A glutamate on a helix, next to a patch of nonpolar side chains, is the landmark of this site on a nucleotidyltransferase from Aquificae. The binder is a 117-residue nanobody, and residues are numbered sequentially along each chain, not by an antibody scheme. All structures and outcomes here are computed predictions, and none has been checked by experiment.

Target sequence: MRRRLEEFEKAFYRLMEAVNEAQSELEIDGVIQRFEFTFELAWKALQEHLREEGIICNSPRRCLKEAYKVGLIEDEKVWLKILEDRNLSVHTYDFSTSRAIFDRIKTLYLDAFEKLLQRLKEY

Starting nanobody: QVQLQESGGGLVQAGGSLRLSCKASGISFVILMMTWYRQAPGKERELVALIFKLGTKKTVDSVKGRFTISRDNVQNTVYLEMNNLKPEDTAVYYCNARPKDSDDKYWGQGTQVTVSS

The two are predicted to dock like this:
Amino acid sequence: MRRRLEEFEKAFYRLMEAVNEAQSELEIDGVIQRFEFTFELAWKALQEHLREEGIICNSPRRCLKEAYKVGLIEDEKVWLKILEDRNLSVHTYDFSTSRAIFDRIKTLYLDAFEKLLQRLKEY
Amino acid sequence: QVQLQESGGGLVQAGGSLRLSCKASGISFVILMMTWYRQAPGKERELVALIFKLGTKKTVDSVKGRFTISRDNVQNTVYLEMNNLKPEDTAVYYCNARPKDSDDKYWGQGTQVTVSS
């Protein structure tokens, strides 16, 4: 039943490892790739959980809104920034933007991912 | 000044156990993650285990089931519980801390673990 949750957890471990090791521009781009994948699996894990609770959501933004309503995520603003940065990362090759996204991953997004992962594992 | 101090290393027979400790002092920043690395003679330093702020942790496959990382946030100490030790675990073990708000890396001086047959 928890296939998406297991995938999310594995993706989060790989993101943590990439953040721990990243120094070069190439390594930072690798972190952003793993961030994109981790977010994809995070919202799919939310969708999987919400469906079990009888709540249907079919997009990242909708699933985040529903997750906030039921208390699965506590800081909707951070998660909407995660969605914004995921969308931004696919449209730019500007390294200053990549560096800014990397810094937000470190200071905000890893915490948000870990909180969600732990929350989903309580069920 | 930030200091990481490892302890708990030593000589142990194969199959034995050790508990490594890494106490952090002089910390003025939020620590993003704590890790254990090891380096055997003539080899590159390799990751052994890591632990994140809420206790999310991972050990590498070669030590899975034998080593456990844990953290005491009150004492600013991270531990590596090593069981069923093998000669190939012989190495200098290093503790590392990564700040949340900078690219800095802080290393301990290492503690020797020697596993004899």
């Amino acid at each position: 039943m928890r296939r998406r949750l297991e995938e999310f957890e594995k993706a989060f471990y790989r993101l943590m490892e990439a953040v721990n090791e990243a120094q070069s521009e190439l390594e930072i781009d690798g972190v952003i790739q793993r961030f994109e994948f981790t977010f994809e699996l995070a919202w799919k894990a939310l969708q999987e959980h919400l469906r079990e609770e009888g709540i249907i959501c079919n997009s990242p933004r909708r699933c985040l809104k529903e997750a906030y309503k039921v208390g699965l995520i506590e800081d909707e603003k951070v998660w909407l920034k995660i969605l914004e940065d995921r969308n931004l990362s696919v449209h730019t090759y500007d390294f200053s933007t990549s560096r800014a996204i990397f810094d937000r991953i470190k200071t905000l997004y890893l915490d948000a991912f870990e909180k969600l992962l732990q929350r989903l594992k309580e069920y | 000044q930030v200091q990481l101090q490892e302890s708990g290393g030593g000589l142990v027979q194969a199959g034995g156990s050790l508990r490594l400790s890494c106490k952090a002092s002089g910390i003025s920043f939020v620590i993003l993650m704590m890790t254990w690395y090891r380096q055997a003679p003539g080899k590159e330093r390799e990751l052994v285990a890591l632990i994140f702020k809420l206790g999310t942790k991972k050990t590498v496959d070669s030590v899975k089931g034998r080593f456990t990382i844990s953290r005491d946030n009150v004492q600013n100490t991270v531990y590596l519980e090593m069981n069923n030790l093998k000669p190939e675990d012989t190495a200098v073990y290093y503790c590392n801390a990564r700040p949340k708000d900078s690219d800095d890396k802080y290393w301990g001086q290492g503690t020797q673990v020697t596993v004899s047959s």

That glutamate is the target's Glu114. The nanobody's CDR2 loop meets it together with Phe12, Tyr13 and Met16, while CDR3 reaches toward the target's Asn20, Arg99, Lys106, Thr107 and Asp111. Each round mutates the nanobody and compares the result with the baseline, the best design so far.

## Round 1: Arg98Gln

Arg98 in CDR3 lies against the target's Asn20 and hydrogen-bonds to its backbone, close to the like charge of target Lys106. With glutamine, the score is essentially unchanged, and the baseline stays. Gln98 keeps the backbone bond, so the arginine's charge seems dispensable.

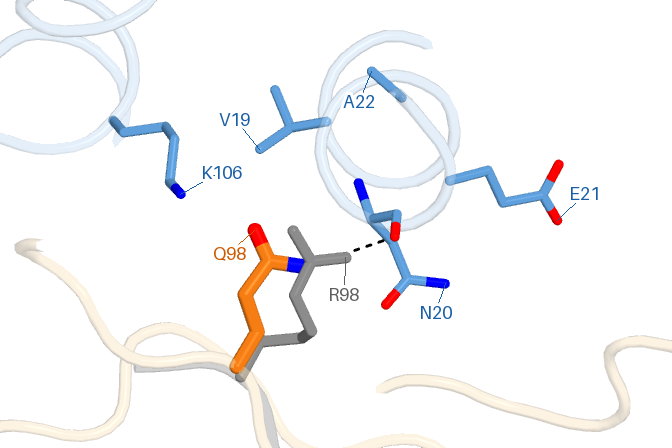
Arg98Gln near Asn20 and Lys106, with the old side chain in gray, the new one in orange and target residues in blue. Throughout, dashed lines are the polar contacts of just the one model drawn; the text goes by what most predictions agree on, which may be fewer bonds.

## Round 2: Leu50Ile/Phe52Leu

In CDR2, Leu50 touches the target's Met16, and Phe52 covers Phe12, Met16, Leu110 and Glu114. The pair brings a large predicted gain and becomes the baseline. Ile50 extends its contacts to the target's Glu17 and Asn20, while Leu52 keeps all of its predecessor's partners except Leu110. These aliphatic shapes may fit the helical surface more closely, though this round cannot divide the credit.

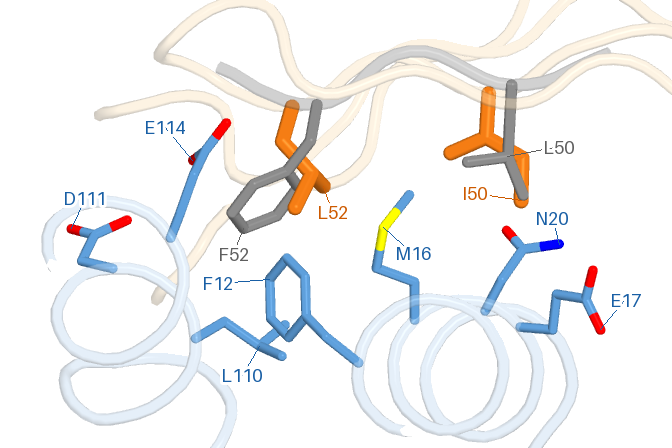
Leu50Ile/Phe52Leu with target Phe12, Met16, Glu17, Asn20, Leu110 and Glu114.

## Round 3: Leu54Thr/Thr56Arg

Both CDR2 residues hydrogen-bond to the target's Glu114 through their backbones. Leu54 also rests against Glu114 and Lys115, while Thr56 contacts Phe12 and Tyr13 and gives Glu114 a side-chain hydrogen bond.

The variant is far inferior by the score and is dropped. It has no reliably modelled placement, leaving no contacts to read. A long, charged arginine may be hard to accommodate here, but the loss of leucine could matter too.

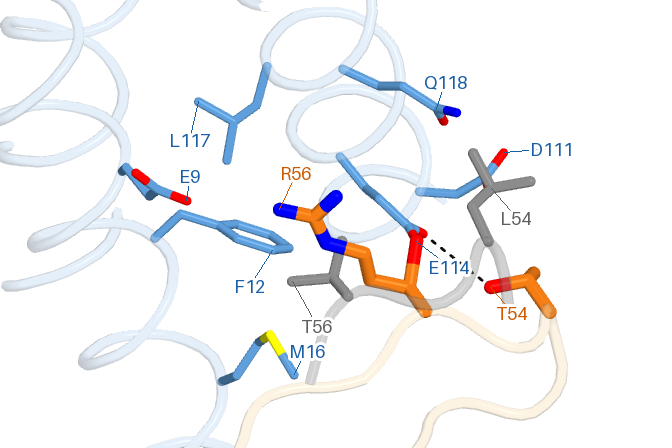
Leu54Thr/Thr56Arg near target Phe12, Met16, Glu114 and Gln118.

## Round 4: Thr56Ile

Thr56, which touches the target's Phe12 and Tyr13 and bonds to Glu114, now changes alone. The result is a predicted loss, so threonine stays. Ile56 keeps the backbone bond and reaches target Gln118, but has no hydroxyl for Glu114. The nanobody's Ile50 and Lys58 also each lose a contact. In this setting, the added nonpolar surface apparently fails to cover those costs.

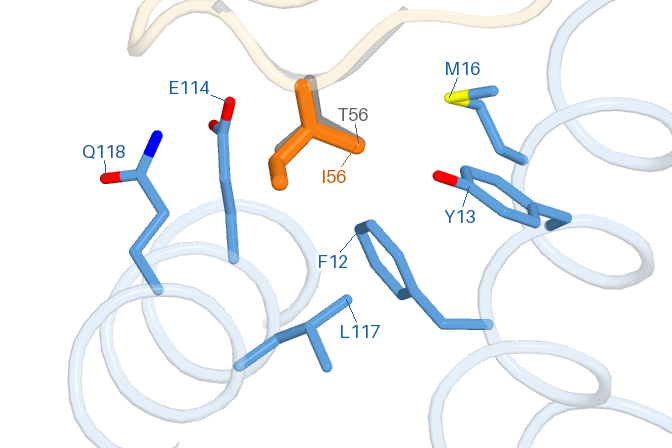
Thr56Ile among target Phe12, Tyr13, Glu114 and Gln118.

## Round 5: Thr35Ser/Thr56Pro

Thr35 in CDR1 only grazes the target's Asn20, whereas Thr56 holds Glu114 through both backbone and side chain. A large predicted loss follows, and the pair is discarded. The model cannot settle on a binding position. Proline lacks a backbone NH to donate to Glu114, which makes it the likelier cause, although neither mutation is tested alone.

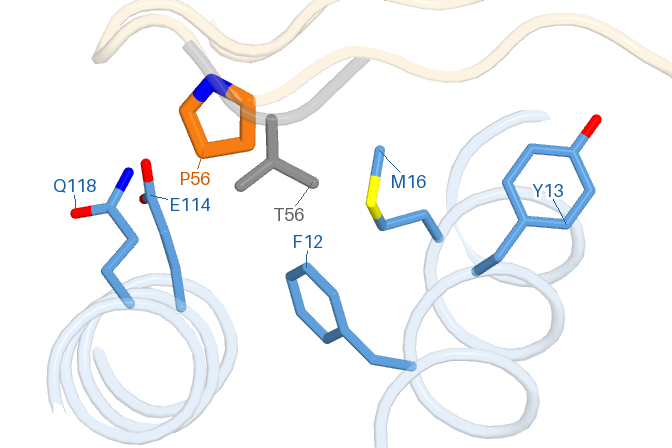
The Thr56Pro mutation near target Phe12, Tyr13 and Glu114.

## Round 6: Asp103Gly

The nanobody's Asp103, in CDR3, forms salt bridges with the target's Arg99 and Lys106, though it also lies near a target aspartate. Glycine is inferior by the score and is not kept. Both bridges vanish, as does the backbone bond from the nanobody's Ser102 to Lys106. The carboxylate probably anchors this stretch of the loop.

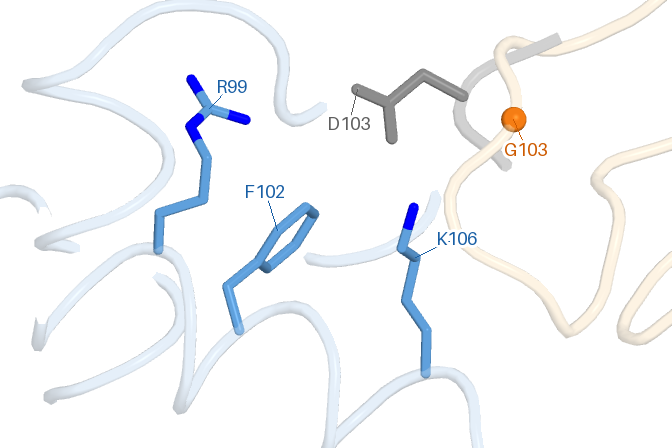
Asp103Gly beside target Arg99, Phe102 and Lys106.

## Round 7: Lys58Tyr

Lys58 in CDR2 lies along the target's Tyr13 and Glu17, forming a salt bridge with the latter. Tyrosine proves superior by the score and joins the baseline. It touches the same two residues without the bridge. A broad, rigid ring may offer more here than a flexible charge pair, which has to compete with water.

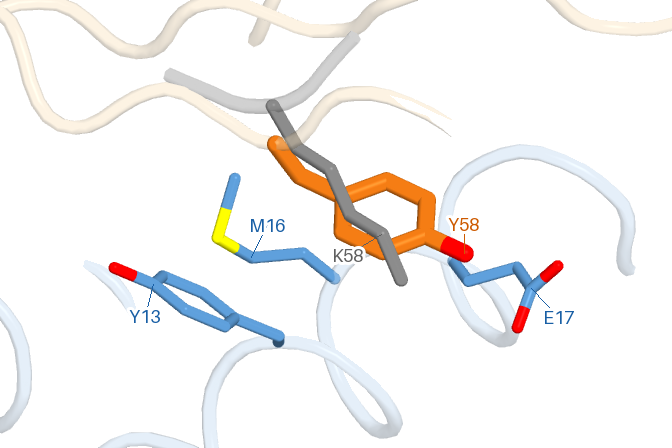
Lys58Tyr with target Tyr13, Met16 and Glu17.

## Round 8: Gly55Tyr/Thr56Ala

Gly55 in CDR2 makes a backbone hydrogen bond to the target's Glu114. In this baseline, Thr56 contacts Phe12 and Met16 and bonds to Glu114 and Gln118.

The combination gives a predicted loss and is set aside. Tyr55 leans against Glu114 and Gln118 but loses the backbone bond, and Ala56 gives up Phe12 and the side-chain bonds. The nanobody's Leu54 also loses its hold on Glu114 and Lys115, suggesting that one or both mutations distort the turn.

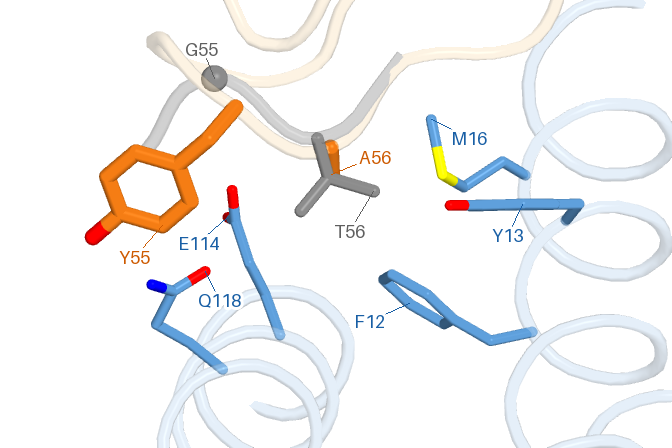
Gly55Tyr/Thr56Ala near target Phe12, Met16, Glu114 and Gln118.

## Round 9: Tyr58Arg/Ser102Asn

Tyr58 covers the target's Tyr13 and Glu17, and Ser102 in CDR3 bonds to Lys106 through its backbone. By the score this variant is inferior, so the baseline holds. Arg58 restores a salt bridge to Glu17 and Asn102 keeps the backbone bond, but the nanobody's Gly55 loses its bond to Glu114. This fits a preference for a ring at 58, though Asn102 may contribute.

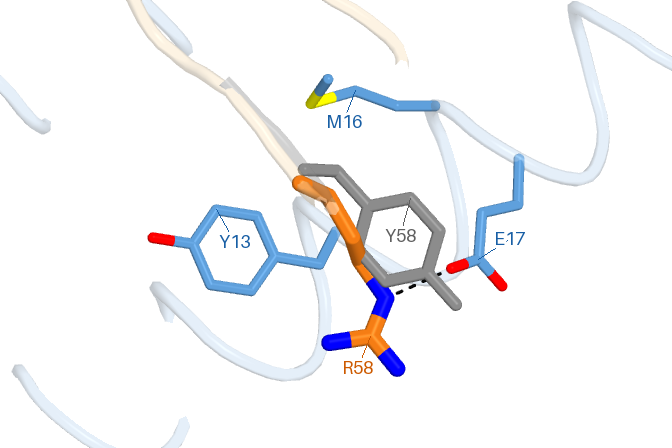
The Tyr58Arg mutation beside target Tyr13, Met16 and Glu17.

## Round 10: Lys57Arg

Lys57 in CDR2 has only glancing contact with the target's Tyr13. Arginine leaves the score about level and is not adopted. It is just as peripheral, so exchanging one positive side chain for another probably changes little that the target can sense.

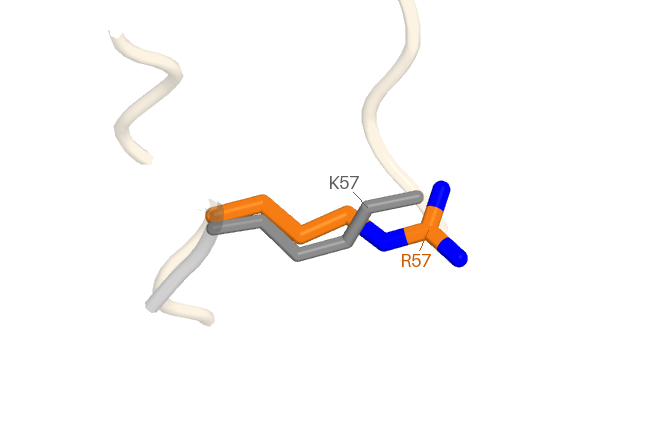
Lys57Arg, with no target residue close enough to be drawn.

## Round 11: Arg98Asn/Lys105Glu

In CDR3, Arg98 bonds to the backbone of the target's Asn20, and Lys105 brushes Asn20 and Gln23. The predicted loss is large, and neither mutation is retained.

Glu105 gains a salt bridge to target Lys106, but Asn98 no longer holds Asn20. The nanobody's Leu32 leaves Lys106 and Leu110 for Asp111, and Ser102 loses its backbone bond. The binder appears to shift, at a cost the new bridge does not repay.

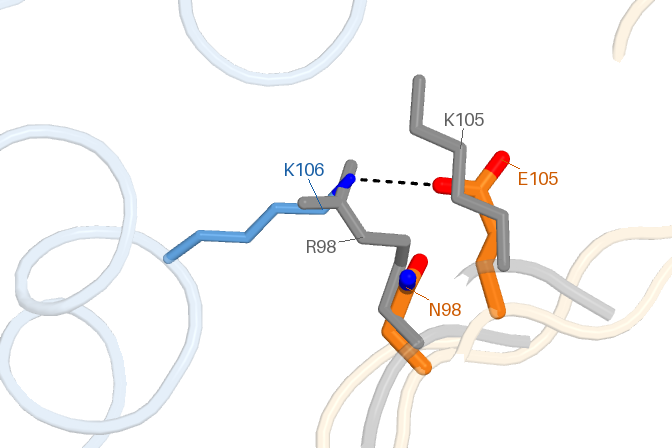
Arg98Asn/Lys105Glu near target Lys106, with the old binder laid onto the new pose.

## Round 12: Leu52Ser

Leu52 nestles among the target's Phe12, Met16 and Glu114. Serine brings a predicted loss, and leucine remains. Ser52 adds a hydrogen bond to Glu114 but abandons the nonpolar contacts, while the nanobody's Leu54 and Gly55 lose their backbone bonds to that glutamate. Leucine likely both fills the patch and helps seat the turn.

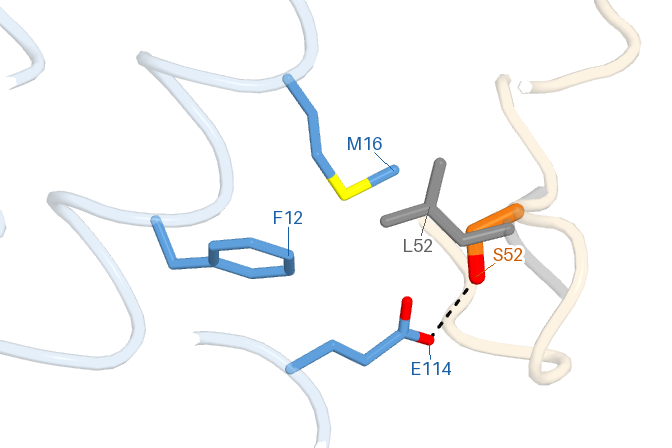
Leu52Ser with target Phe12, Met16 and Glu114.

## Round 13: Ile50Lys

Ile50 sits against the target's Met16 and Asn20. The lysine variant is far inferior by the score and is rejected. No dependable complex emerges from the modelling. Although target Glu17 is nearby, placing a charge against the methionine probably costs more than any pairing could return.

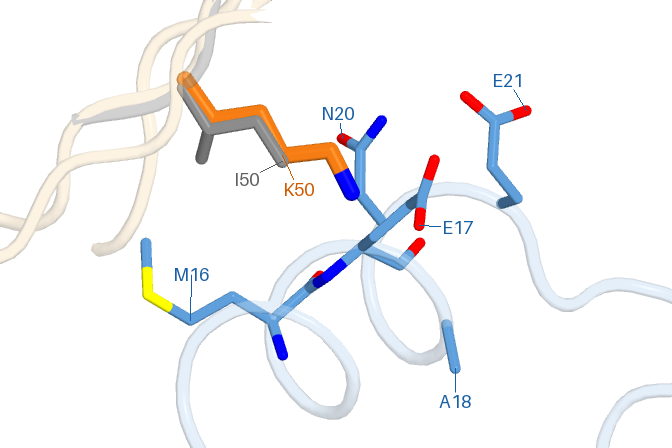
Ile50Lys near target Met16, Glu17 and Asn20, with the variant laid onto the earlier design's pose.

## Round 14: Leu52Phe

This mutation returns the starting residue to the spot where Leu52 contacts the target's Phe12, Met16 and Glu114. It produces a large predicted loss and is not carried forward.

Phe52 keeps those partners and adds Leu110, while the nanobody's Thr56 loses Met16. The contacts alone do not explain so large a drop, but the ring may be too bulky. With serine also inferior, a medium-sized nonpolar residue seems to fit best, at least alongside Ile50.

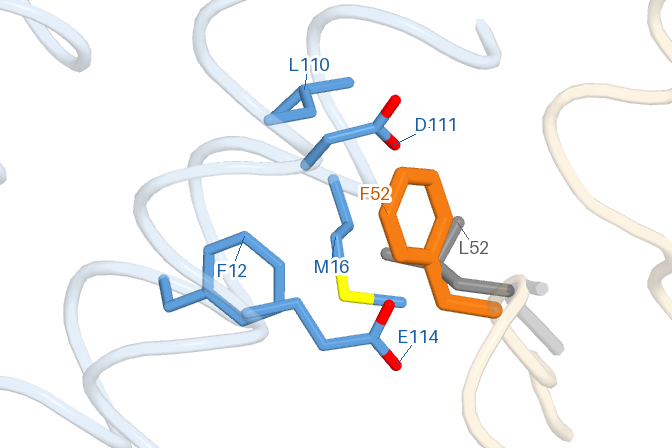
Leu52Phe among target Phe12, Met16, Leu110 and Glu114.

## Round 15: Thr56Ile/Asp101Tyr

Thr56 touches the target's Phe12 and Met16 and bonds to Glu114 and Gln118, while Asp101 in CDR3 scarcely reaches Thr107. Together the mutations yield a predicted gain and form the new baseline.

Ile56 keeps the backbone bond to Glu114 and contacts Phe12, Leu117 and Gln118. Tyr101 and the neighboring Lys100 both settle against target Thr107. Since Thr56Ile alone was inferior in round 4, it is tempting to credit Tyr101. However, the baseline has since acquired Tyr58, which may change how isoleucine fits, so the gain belongs to the pair.

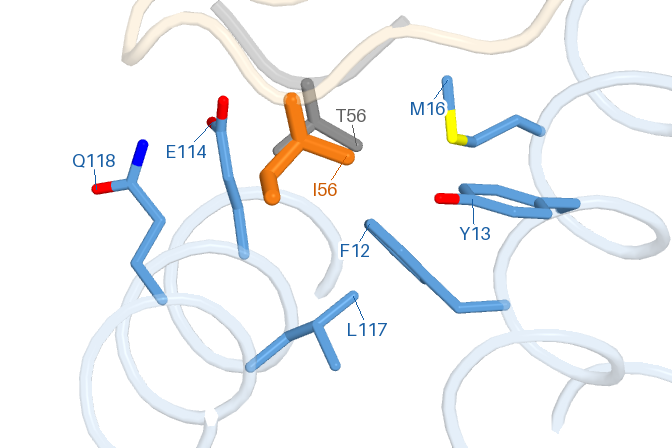
The Thr56Ile mutation among target Phe12, Glu114, Leu117 and Gln118.

## Round 16: Lys53Arg/Ser102Thr

Lys53 in CDR2 makes only faint contact with the target's Glu114, and Ser102 bonds to Lys106 through its backbone. The score ranks the variant as inferior, leaving the baseline in place. Arg53 forms a salt bridge with target Asp111, Thr102 keeps the backbone bond, and the nanobody's Lys100 gains a bond to the backbone of Thr107. These contacts do not account for the loss.

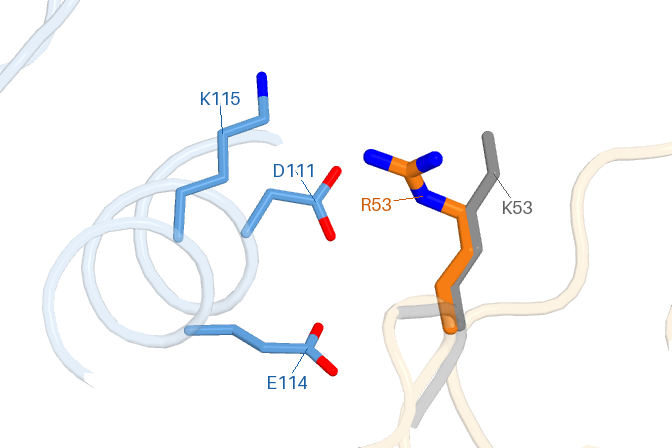
The Lys53Arg mutation near target Asp111, Glu114 and Lys115.

## Round 17: Lys53Arg/Lys105Glu

Both lysines lie at the fringe, Lys53 by the target's Glu114 and Lys105 by Asn20 and Gln23. Replacing them causes a large predicted loss, and the baseline is unchanged. The nanobody's position on the target becomes uncertain. Lys105Glu also featured in the large loss of round 11, which casts suspicion on a negative charge there without isolating it.

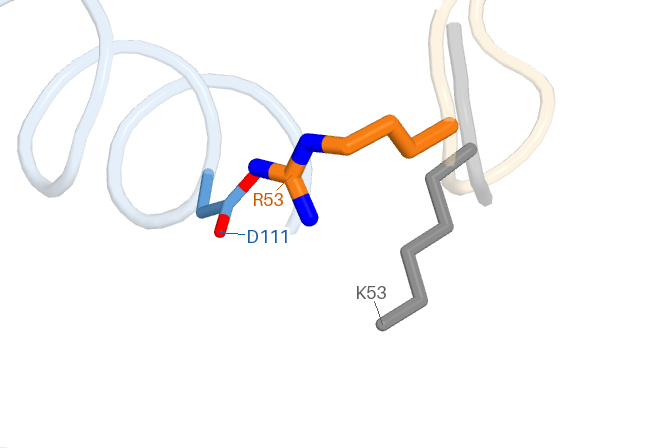
The Lys53Arg mutation near target Asp111, with the variant laid onto the earlier design's pose.

## Round 18: Lys53Arg

Here Lys53, at the edge of the target's Glu114, changes by itself. Arginine is inferior by the score and is left out. It again bridges to Asp111, but the nanobody's Ile50 loses Asn20, while Met33 and Arg98 pick up target Val19. The bridge may favor a slightly different seating. This mutation could explain the loss in round 16, whereas the larger one in round 17 suggests an added cost from Glu105.

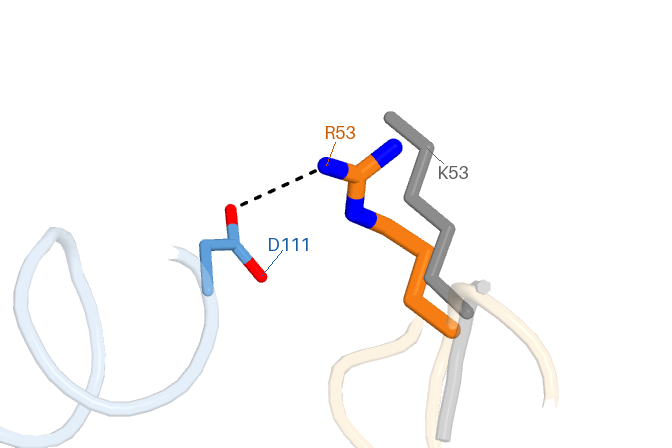
Lys53Arg beside target Asp111.

## Round 19: Asp103Thr

The nanobody's Asp103 still pairs with the target's Arg99 and Lys106. With threonine comes a large predicted loss, so aspartate stays. Thr103 merely skims Lys106 and forms neither bridge. As glycine was also inferior, the missing negative charge is the likely common cause.

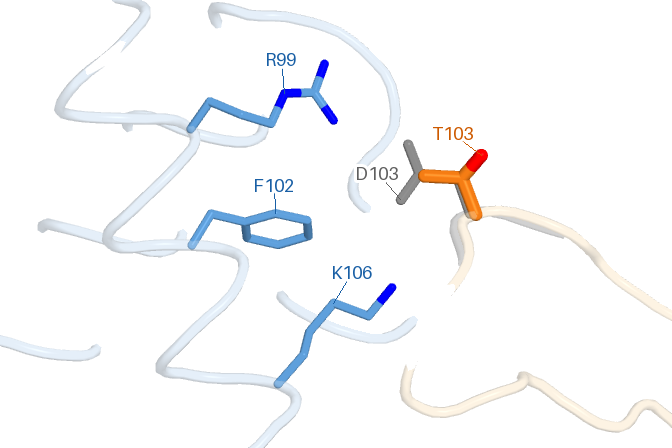
Asp103Thr near target Arg99, Phe102 and Lys106.

## What the target favors

The best design overall comes from round 15 and carries Leu50Ile/Phe52Leu/Thr56Ile/Lys58Tyr/Asp101Tyr. It is far superior to the start by the score, with a confidently predicted interface.

Final nanobody: QVQLQESGGGLVQAGGSLRLSCKASGISFVILMMTWYRQAPGKERELVAIILKLGIKYTVDSVKGRFTISRDNVQNTVYLEMNNLKPEDTAVYYCNARPKYSDDKYWGQGTQVTVSS

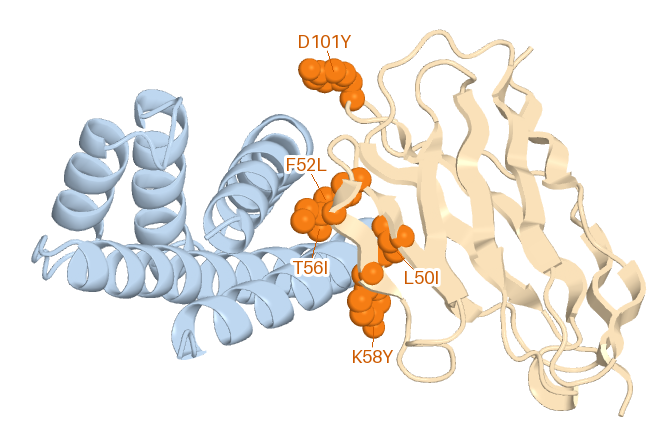
The final complex, with the target in pale blue, the binder in pale orange and side chains that differ from the start as orange spheres.

The predictions favor aliphatic side chains over the target's Phe12 and Met16, with isoleucine at nanobody position 50 and leucine at 52. Beside them, the backbone of residues 54 to 56 should stay free to hydrogen-bond to target Glu114. Position 56 can hold threonine or, in the company of Tyr58 and Tyr101, isoleucine.

Tyrosine at 58 suits the target's Tyr13 and Glu17, and tyrosine at 101 plausibly suits Thr107. Position 103 needs a negative charge facing target Arg99 and Lys106, while either arginine or glutamine at 98 can reach the backbone of Asn20.

The predictions argue against lysine at 50, phenylalanine or serine at 52, arginine at 53 and a neutral residue at 103. Less certainly, because they were tried only in pairs, they disfavor tyrosine at 55, proline or arginine at 56 and glutamate at 105. No variant that adds a salt bridge comes out ahead, so the predictions favor keeping the existing charge anchor and refining the nonpolar fit.